# Designing a minibinder for an Aeropyrum zinc finger ZPR1-type domain-containing protein

Target sequence: MGYTLNEQLTDITICPRCSAPSAIYRYSISSERSNEGVYVRIVYSMKCDICGYSESMRGSMPLSVAYKLRHLFIPRVKIALEKTYLLAEKLEKRA

Starting binder: HSKYEDIMLRFSIAENRVILARYALRIRAIEKSNLSEKEKERRIRRVRREMEYYKNQIREYRAILA

Co-folded model of the target and the binder:
């Protein structure tokens, strides 16, 4: 989808409690349209299968703000964000 | 710094921890390999140097959030 952001990643992370590099990390980022514009929603969770520690975080921001901060995303997400932003901008110009 | 910057810094810290986990697993793989002990030490030292960049980024981001 050219102007819709939707990325999901599953990977291993270091557990902050036990330091094991075997905790399971899940990350998702998507775009949503609303009456107030296009927003980016970010969700992160991890769970350590060794010690049971878990954590999660949620964040939301306007697409334009996410684009300004794109260097803080991993390269795969940065590229998808750039594509989504440029296409959204292009479609607005045609309207 | 803004509310959105705080959100992104926290997510960036989490992402750096994922990268560190990949390096830690690479060290474990080197340790279990059939390379000589001298070669294992050399490769692990190289991996640890690369890990320092990401550890420094986490420290920087935490300092900004404080």
């Amino acid at each position: 989808m050219g102007y819709t952001l939707n990325e999901q990643l599953t990977d291993i992370t270091i557990c902050p409690r036990c330091s094991a590099p075997s905790a399971i990390y899940r990350y998702s980022i998507s775009s949503e349209r609303s009456n107030e514009g296009v927003y980016v929603r970010i969700v992160y969770s991890m769970k350590c299968d060794i010690c049971g520690y878990s954590e999660s975080m949620r964040g939301s921001m306007p697409l334009s703000v996410a684009y300004k901060l794109r260097h803080l995303f991993i390269p795969r997400v940065k590229i998808a964000l750039e594509k989504t932003y440029l296409l959204a901008e292009k479609l607005e110009k045609r309207a | 710094h803004s509310k959105y910057e705080d959100i992104m810094l926290r997510f960036s810290i989490a992402e750096n921890r994922v990268i560190l986990a990949r390096y830690a697993l690479r060290i474990r793989a080197i340790e279990k390999s059939n390379l000589s002990e001298k070669e294992k030490e050399r490769r692990i030292r190289r991996v640890r140097r690369e890990m320092e960049y990401y550890k420094n980024q986490i420290r920087e981001y935490r300092a900004i959030l404080a």

All structures and binding outcomes described here are computed, and none has been measured.

## The middle of helix 1

The first variant combines E15→A and R17→Q and is a poorer predicted binder than the starting design. Originally, E15 rests against target I74, while R17 forms a salt bridge with target E55, hydrogen-bonds to Y44 and the I14 backbone, and touches P16. The variant cannot be placed confidently on the target, so its contacts are unknown.

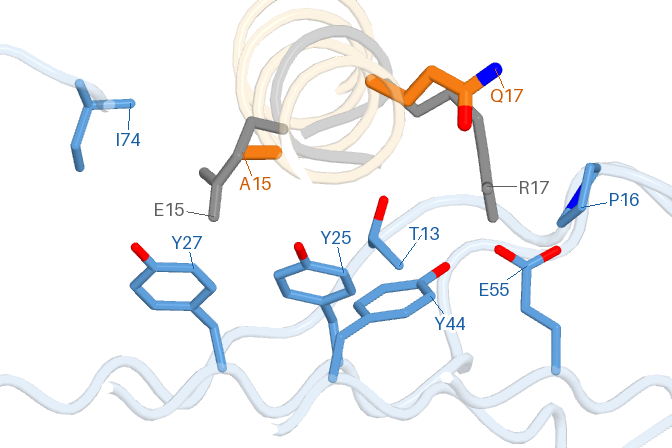
E15→A and R17→Q near target Y44, E55 and I74, with old side chains gray, new ones orange and target residues blue. Only one of the repeated predictions is pictured each time, with dashes for its possible hydrogen bonds; the discussion ignores those that don't recur across predictions.

R17→Q alone is also less likely to bind, by the model, and again has no reliable placement. Glutamine can donate hydrogen bonds, but it is shorter than arginine and offers target E55 no positive charge.

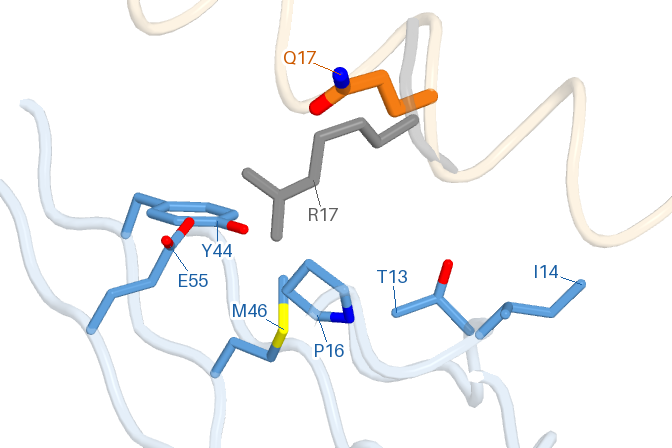
R17→Q beside target I14, P16, Y44 and E55.

With R17→A, predicted binding again weakens, and the pose is uncertain. Alanine can supply neither the salt bridge nor side-chain hydrogen bonds. Taken with glutamine, this suggests that the site needs arginine's charge, its reach or both.

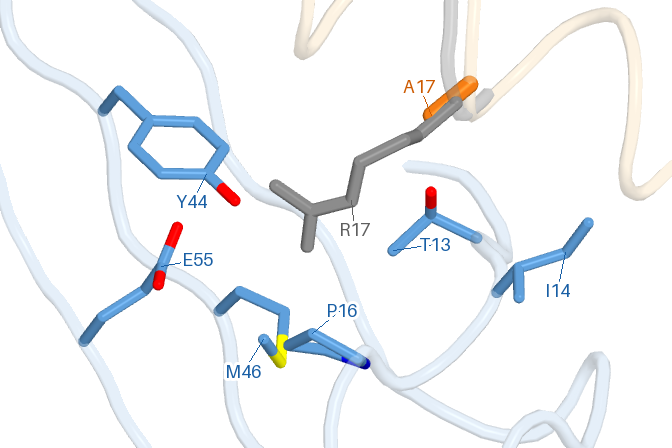
R17→A beside target I14, P16, Y44 and E55.

## The hydrophobic start of helix 1

Pairing M8→D with F11→S makes a far poorer predicted binder. M8 normally nestles among target M61, L69, L72 and F73, and F11 lies across target I42, Y44, M57 and R58. No dependable pose emerges. Burying a carboxylate and a small hydroxyl group against this largely nonpolar surface would probably be costly, though their effects cannot be separated.

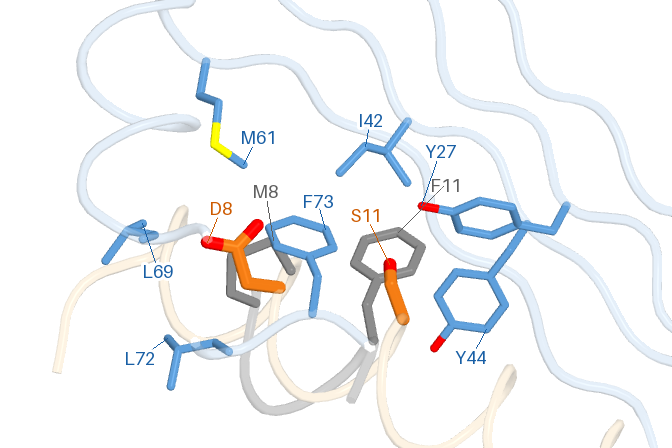
M8→D and F11→S facing target I42, Y44, M61, L69, L72 and F73.

F11→V with S12→P is predicted to bind more weakly. Valine has less reach than the ring it replaces, and proline lacks the hydroxyl that lets S12 hydrogen-bond to the target L72 backbone. Proline also strains a helix. With two substitutions and no trustworthy pose, these remain possible explanations.

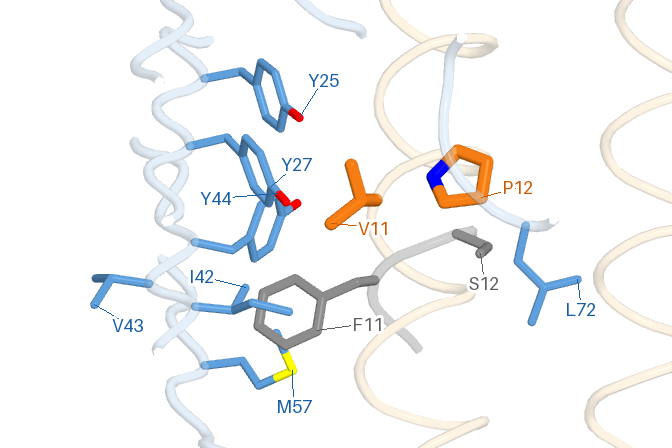
F11→V and S12→P near target I42, Y44, M57 and L72.

## The flanks of helix 1

R28→P leaves predicted binding about the same. R28, far along the helix, only grazes target P21, and proline makes no persistent contact, so there seems to be little interface to lose here.

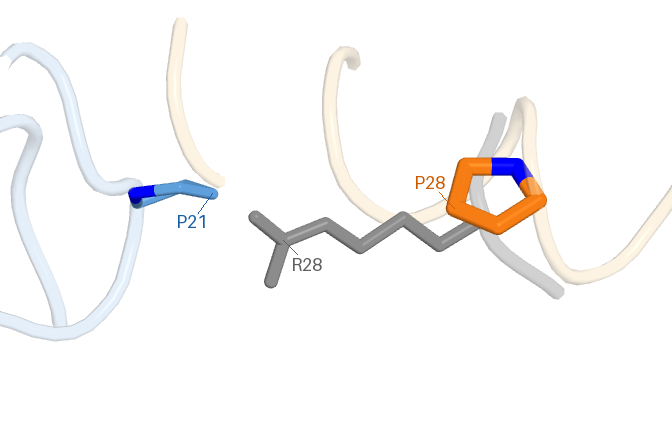
R28→P near target P21.

S12→F likewise makes no real difference to the prediction. The hydrogen bond to the target L72 backbone gives way to packing against that same residue. Binder R17 gains a backbone hydrogen bond with target I14, while binder E5 and M8 lose touch with target L69. The gains and losses may cancel, and the starting design remains the incumbent.

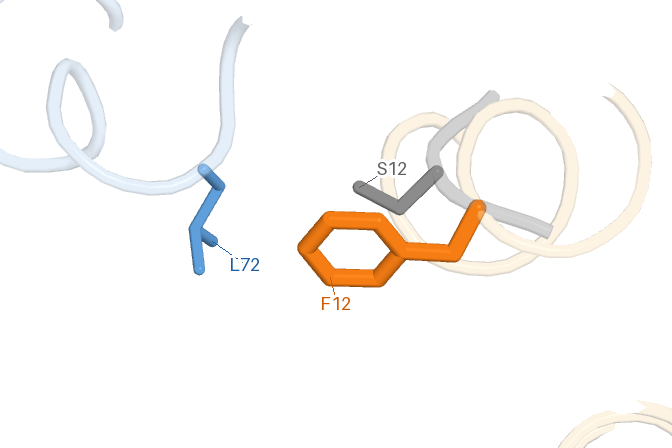
S12→F against target L72.

## Helix 1 across the target's strands

A21→G is predicted to bind more tightly and becomes the incumbent. Alanine sits against target I12, T13 and P21, whereas glycine merely brushes T13 and I14. Further along, binder R28 now meets target I14 and hydrogen-bonds to the S19 backbone. Glycine usually destabilizes a helix, but removing the methyl group may let this one settle differently on the target.

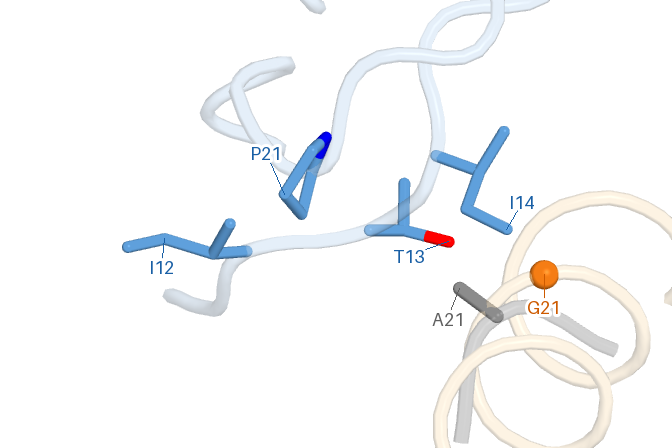
A21→G beside target I12, T13, I14 and P21.

Adding E15→I improves the modelled interface again, and it too is carried forward. In the incumbent, glutamate lies against target Y27 and I74. Isoleucine keeps both and adds Y44, which binder V18 now also reaches. A branched hydrocarbon plausibly suits these aromatic and aliphatic neighbours better than a carboxylate that must shed water to sit among them.

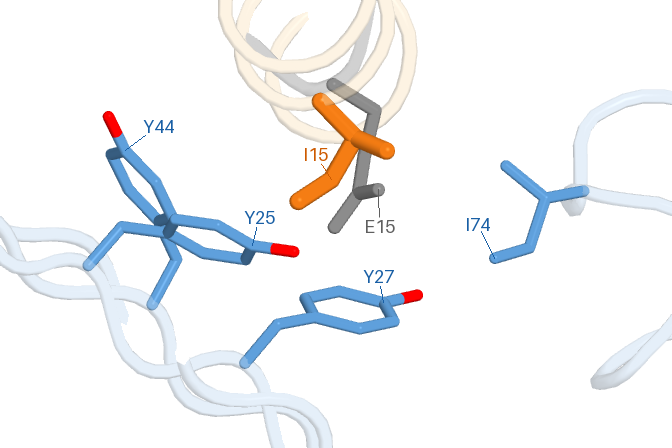
E15→I among target Y25, Y27, Y44 and I74.

On A14→P, the modelled interface deteriorates. Proline retains alanine's contact with target Y44 and adds M57, so the contacts do not explain the result. The likelier cause is the backbone, since proline lacks the amide hydrogen needed in the middle of a helix.

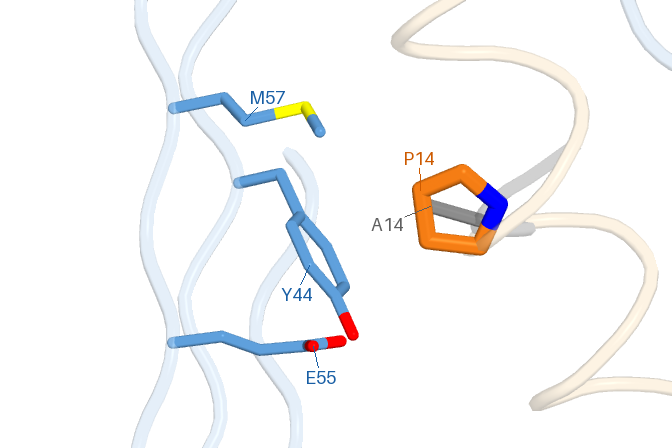
A14→P near target Y44, E55 and M57.

The reversal G21→A has little effect on predicted binding, and glycine stays. Both residues only skim target T13 and I14, although with alanine, binder V18 and R22 lose their backbone hydrogen bonds to T13, and R22 no longer packs against it. Glycine's earlier advantage thus appears to depend on context and is not evident with binder I15 present.

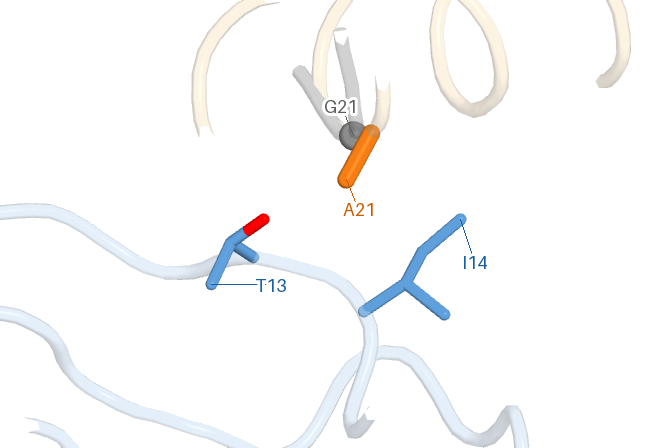
G21→A beside target T13 and I14.

## Nonpolar contacts at positions 8 and 11

M8→L together with F11→L gives a better predicted binder, which takes over as incumbent. L8 keeps methionine's contacts with target M61, L69, L72 and F73 but lets go of I42. L11 retains target I42 and M57, giving up the ring's contacts with V43, Y44 and R58. Binder Y4 also gains target S60. The two leucines touch less of the target, so the benefit may lie in fit or in leucine's strong helical preference. Neither can be credited individually.

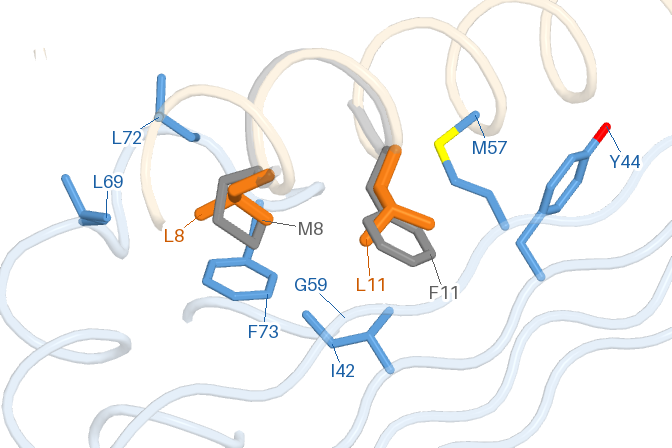
M8→L and F11→L facing target I42, M57, L69, L72 and F73.

## The edges of the interface

R10→M with R28→L is about as likely to bind as the incumbent, by the model. R10 lies against target M57, which methionine hardly reaches. L28 gives up arginine's contact with target I14 and its hydrogen bond to the S19 backbone, while binder L25 picks up target I12. Both arginines appear dispensable, though they stay in the design.

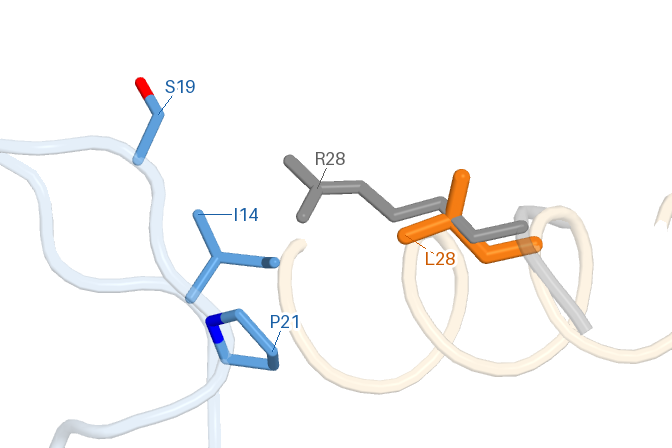
R28→L near target I14, S19 and P21.

The combination of L25→H and Y61→W is predicted to bind much more weakly. Binder L25 covers target T13, I14 and P21, and the more polar histidine loses T13. On helix 2, tryptophan touches target L72 just as tyrosine does. Elsewhere, binder Y4 leaves target S60, binder I19 leaves target I74, and binder R22 loses its hydrogen bond to the target I12 backbone. New contacts from binder A14 to target M57 and from R22 to target Y25 apparently do not compensate.

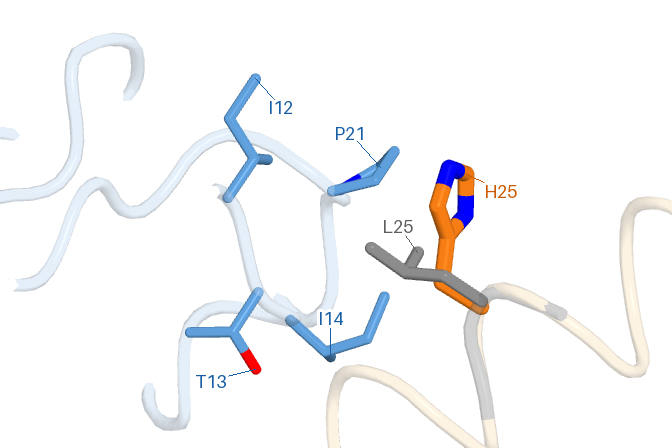
L25→H beside target I12, T13, I14 and P21.

Predicted binding holds steady with R28→Y, which is not kept. Tyrosine makes no lasting contact in place of arginine's with target I14 and S19. Proline and leucine were tolerated here too, so position 28 probably contributes little.

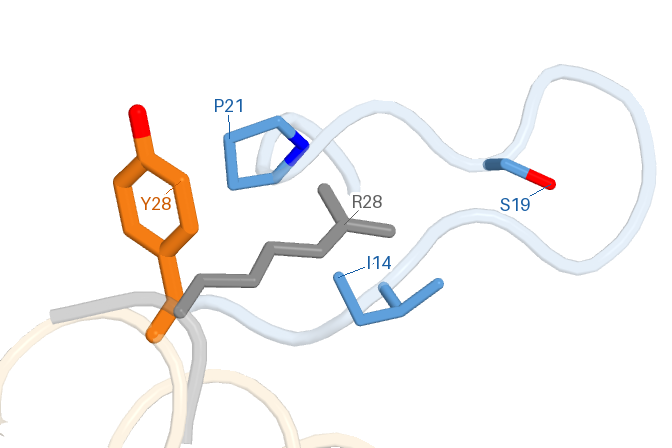
R28→Y near target I14, S19 and P21.

## The central face of helix 1

Restoring two starting residues, L8→M and I15→E, makes the design far less likely to bind, by the model. Methionine touches the same target residues as leucine. Glutamate, however, abandons isoleucine's contacts with target Y25 and Y27 for I74. Binder Y4, V18 and I19 lose target S60, Y44 and I74 respectively, while binder I7 gains target G59 and L11 gains Y27 and F73. The earlier benefit of E15→I alone makes the returning charge a reasonable suspect, but methionine may contribute.

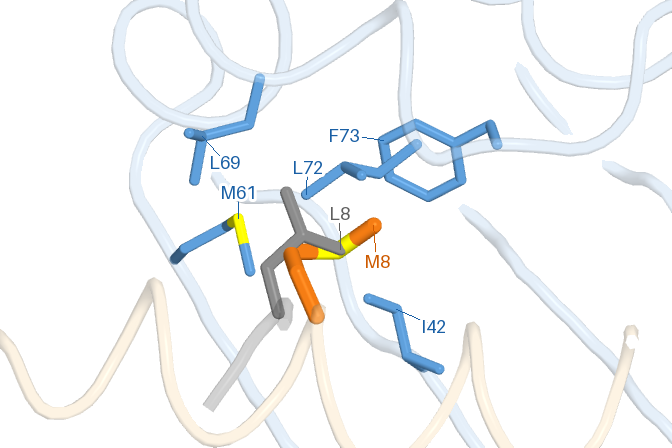
L8→M among target I42, M61, L69, L72 and F73.

## The periphery and helix 2

A24→L is neither a better nor a poorer predicted binder, and alanine stays. Leucine turns a glancing contact with target I14 into real packing, but extra nonpolar contact at this edge seems to bring little.

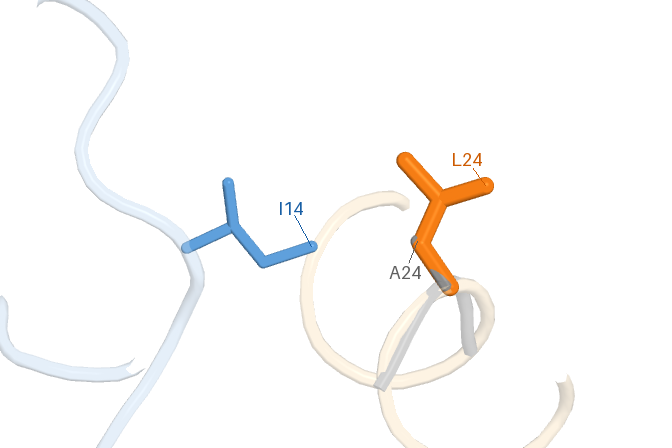
A24→L against target I14.

With Y61→W on its own, the modelled interface deteriorates. Either ring touches target L72, but binder Y4, I19 and Y53 lose target S60, I74 and P75 respectively. The bulkier indole may nudge the binder out of position. The decline is smaller than when L25→H accompanied it, suggesting that histidine carried its own cost.

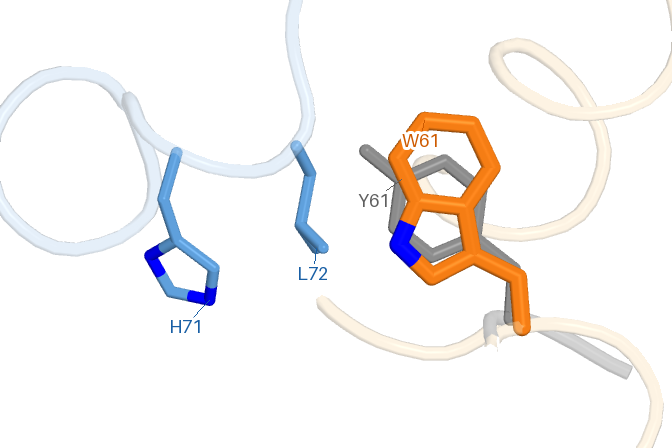
Y61→W beside target H71 and L72.

## Positions 11 and 22 on the strands

L11→F with R22→K is predicted to bind more weakly. Phenylalanine extends beyond leucine's partners, target I42 and M57, to V43, Y44, R58 and G59. Lysine preserves the salt bridge to target D11 and the contacts with T13, but trades arginine's hydrogen bond to the I12 backbone for one to Y25. Binder L25 gains target I12, while binder Y4, I19 and Y53 again lose their contacts with target S60, I74 and P75. Either substitution could be responsible, and the ring's wider reach does not yield a better prediction for the pair.

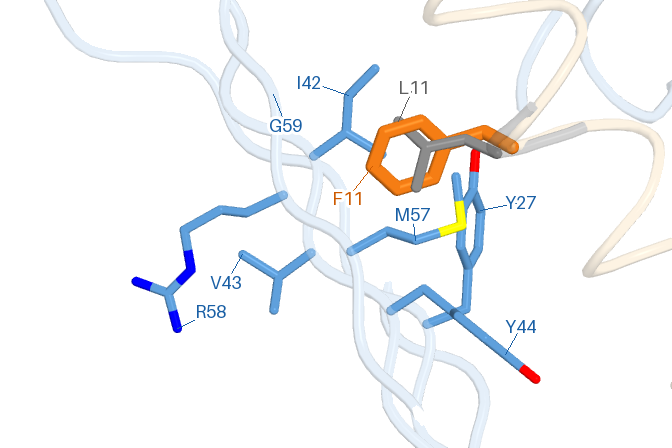
L11→F across target I42, V43, Y44, M57, R58 and G59.

## What the target wants from a binder

The best design carries M8→L, F11→L, E15→I and A21→G. It is a far better predicted binder than the start, and its interface is modelled with confidence.

Final binder: HSKYEDILLRLSIAINRVILGRYALRIRAIEKSNLSEKEKERRIRRVRREMEYYKNQIREYRAILA

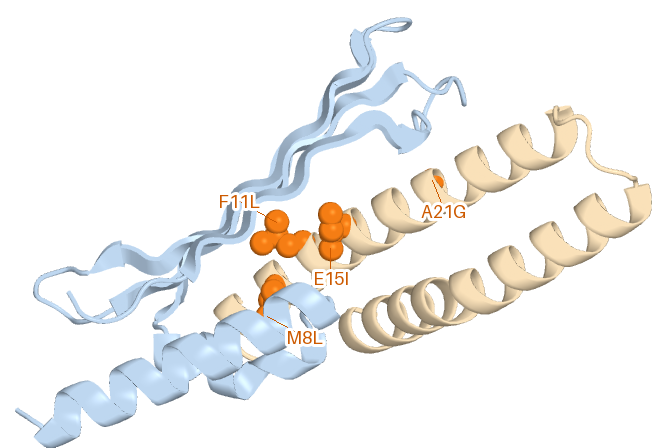
The final complex, with the target pale blue, the binder pale orange and side chains that differ from the start as orange spheres.

The predictions favor an unbroken helix with a nonpolar face of moderately sized side chains. That means leucine at binder position 8 against target M61, L69, L72 and F73, paired with leucine at 11 against I42 and M57. They also favor isoleucine at 15 against target Y25 and Y27, and probably leucine at 25 over T13, I14 and P21. Binder Y4 and V18 extend this face but were never varied.

Among polar contacts, the predictions favor arginine at 17, opposite target E55. Binder R22 pairs with target D11, although its importance was not isolated. Small residues suit position 21, and tyrosine is preferred to tryptophan at 61. Positions 10, 12, 24 and 28 tolerate some change without predicted gain.

The modelled results argue against proline at 14, small polar or acidic residues together at 8 and 11, glutamate at 15, and losing the arginine at 17. Enlarging a side chain to touch more of this target does not by itself improve predicted binding.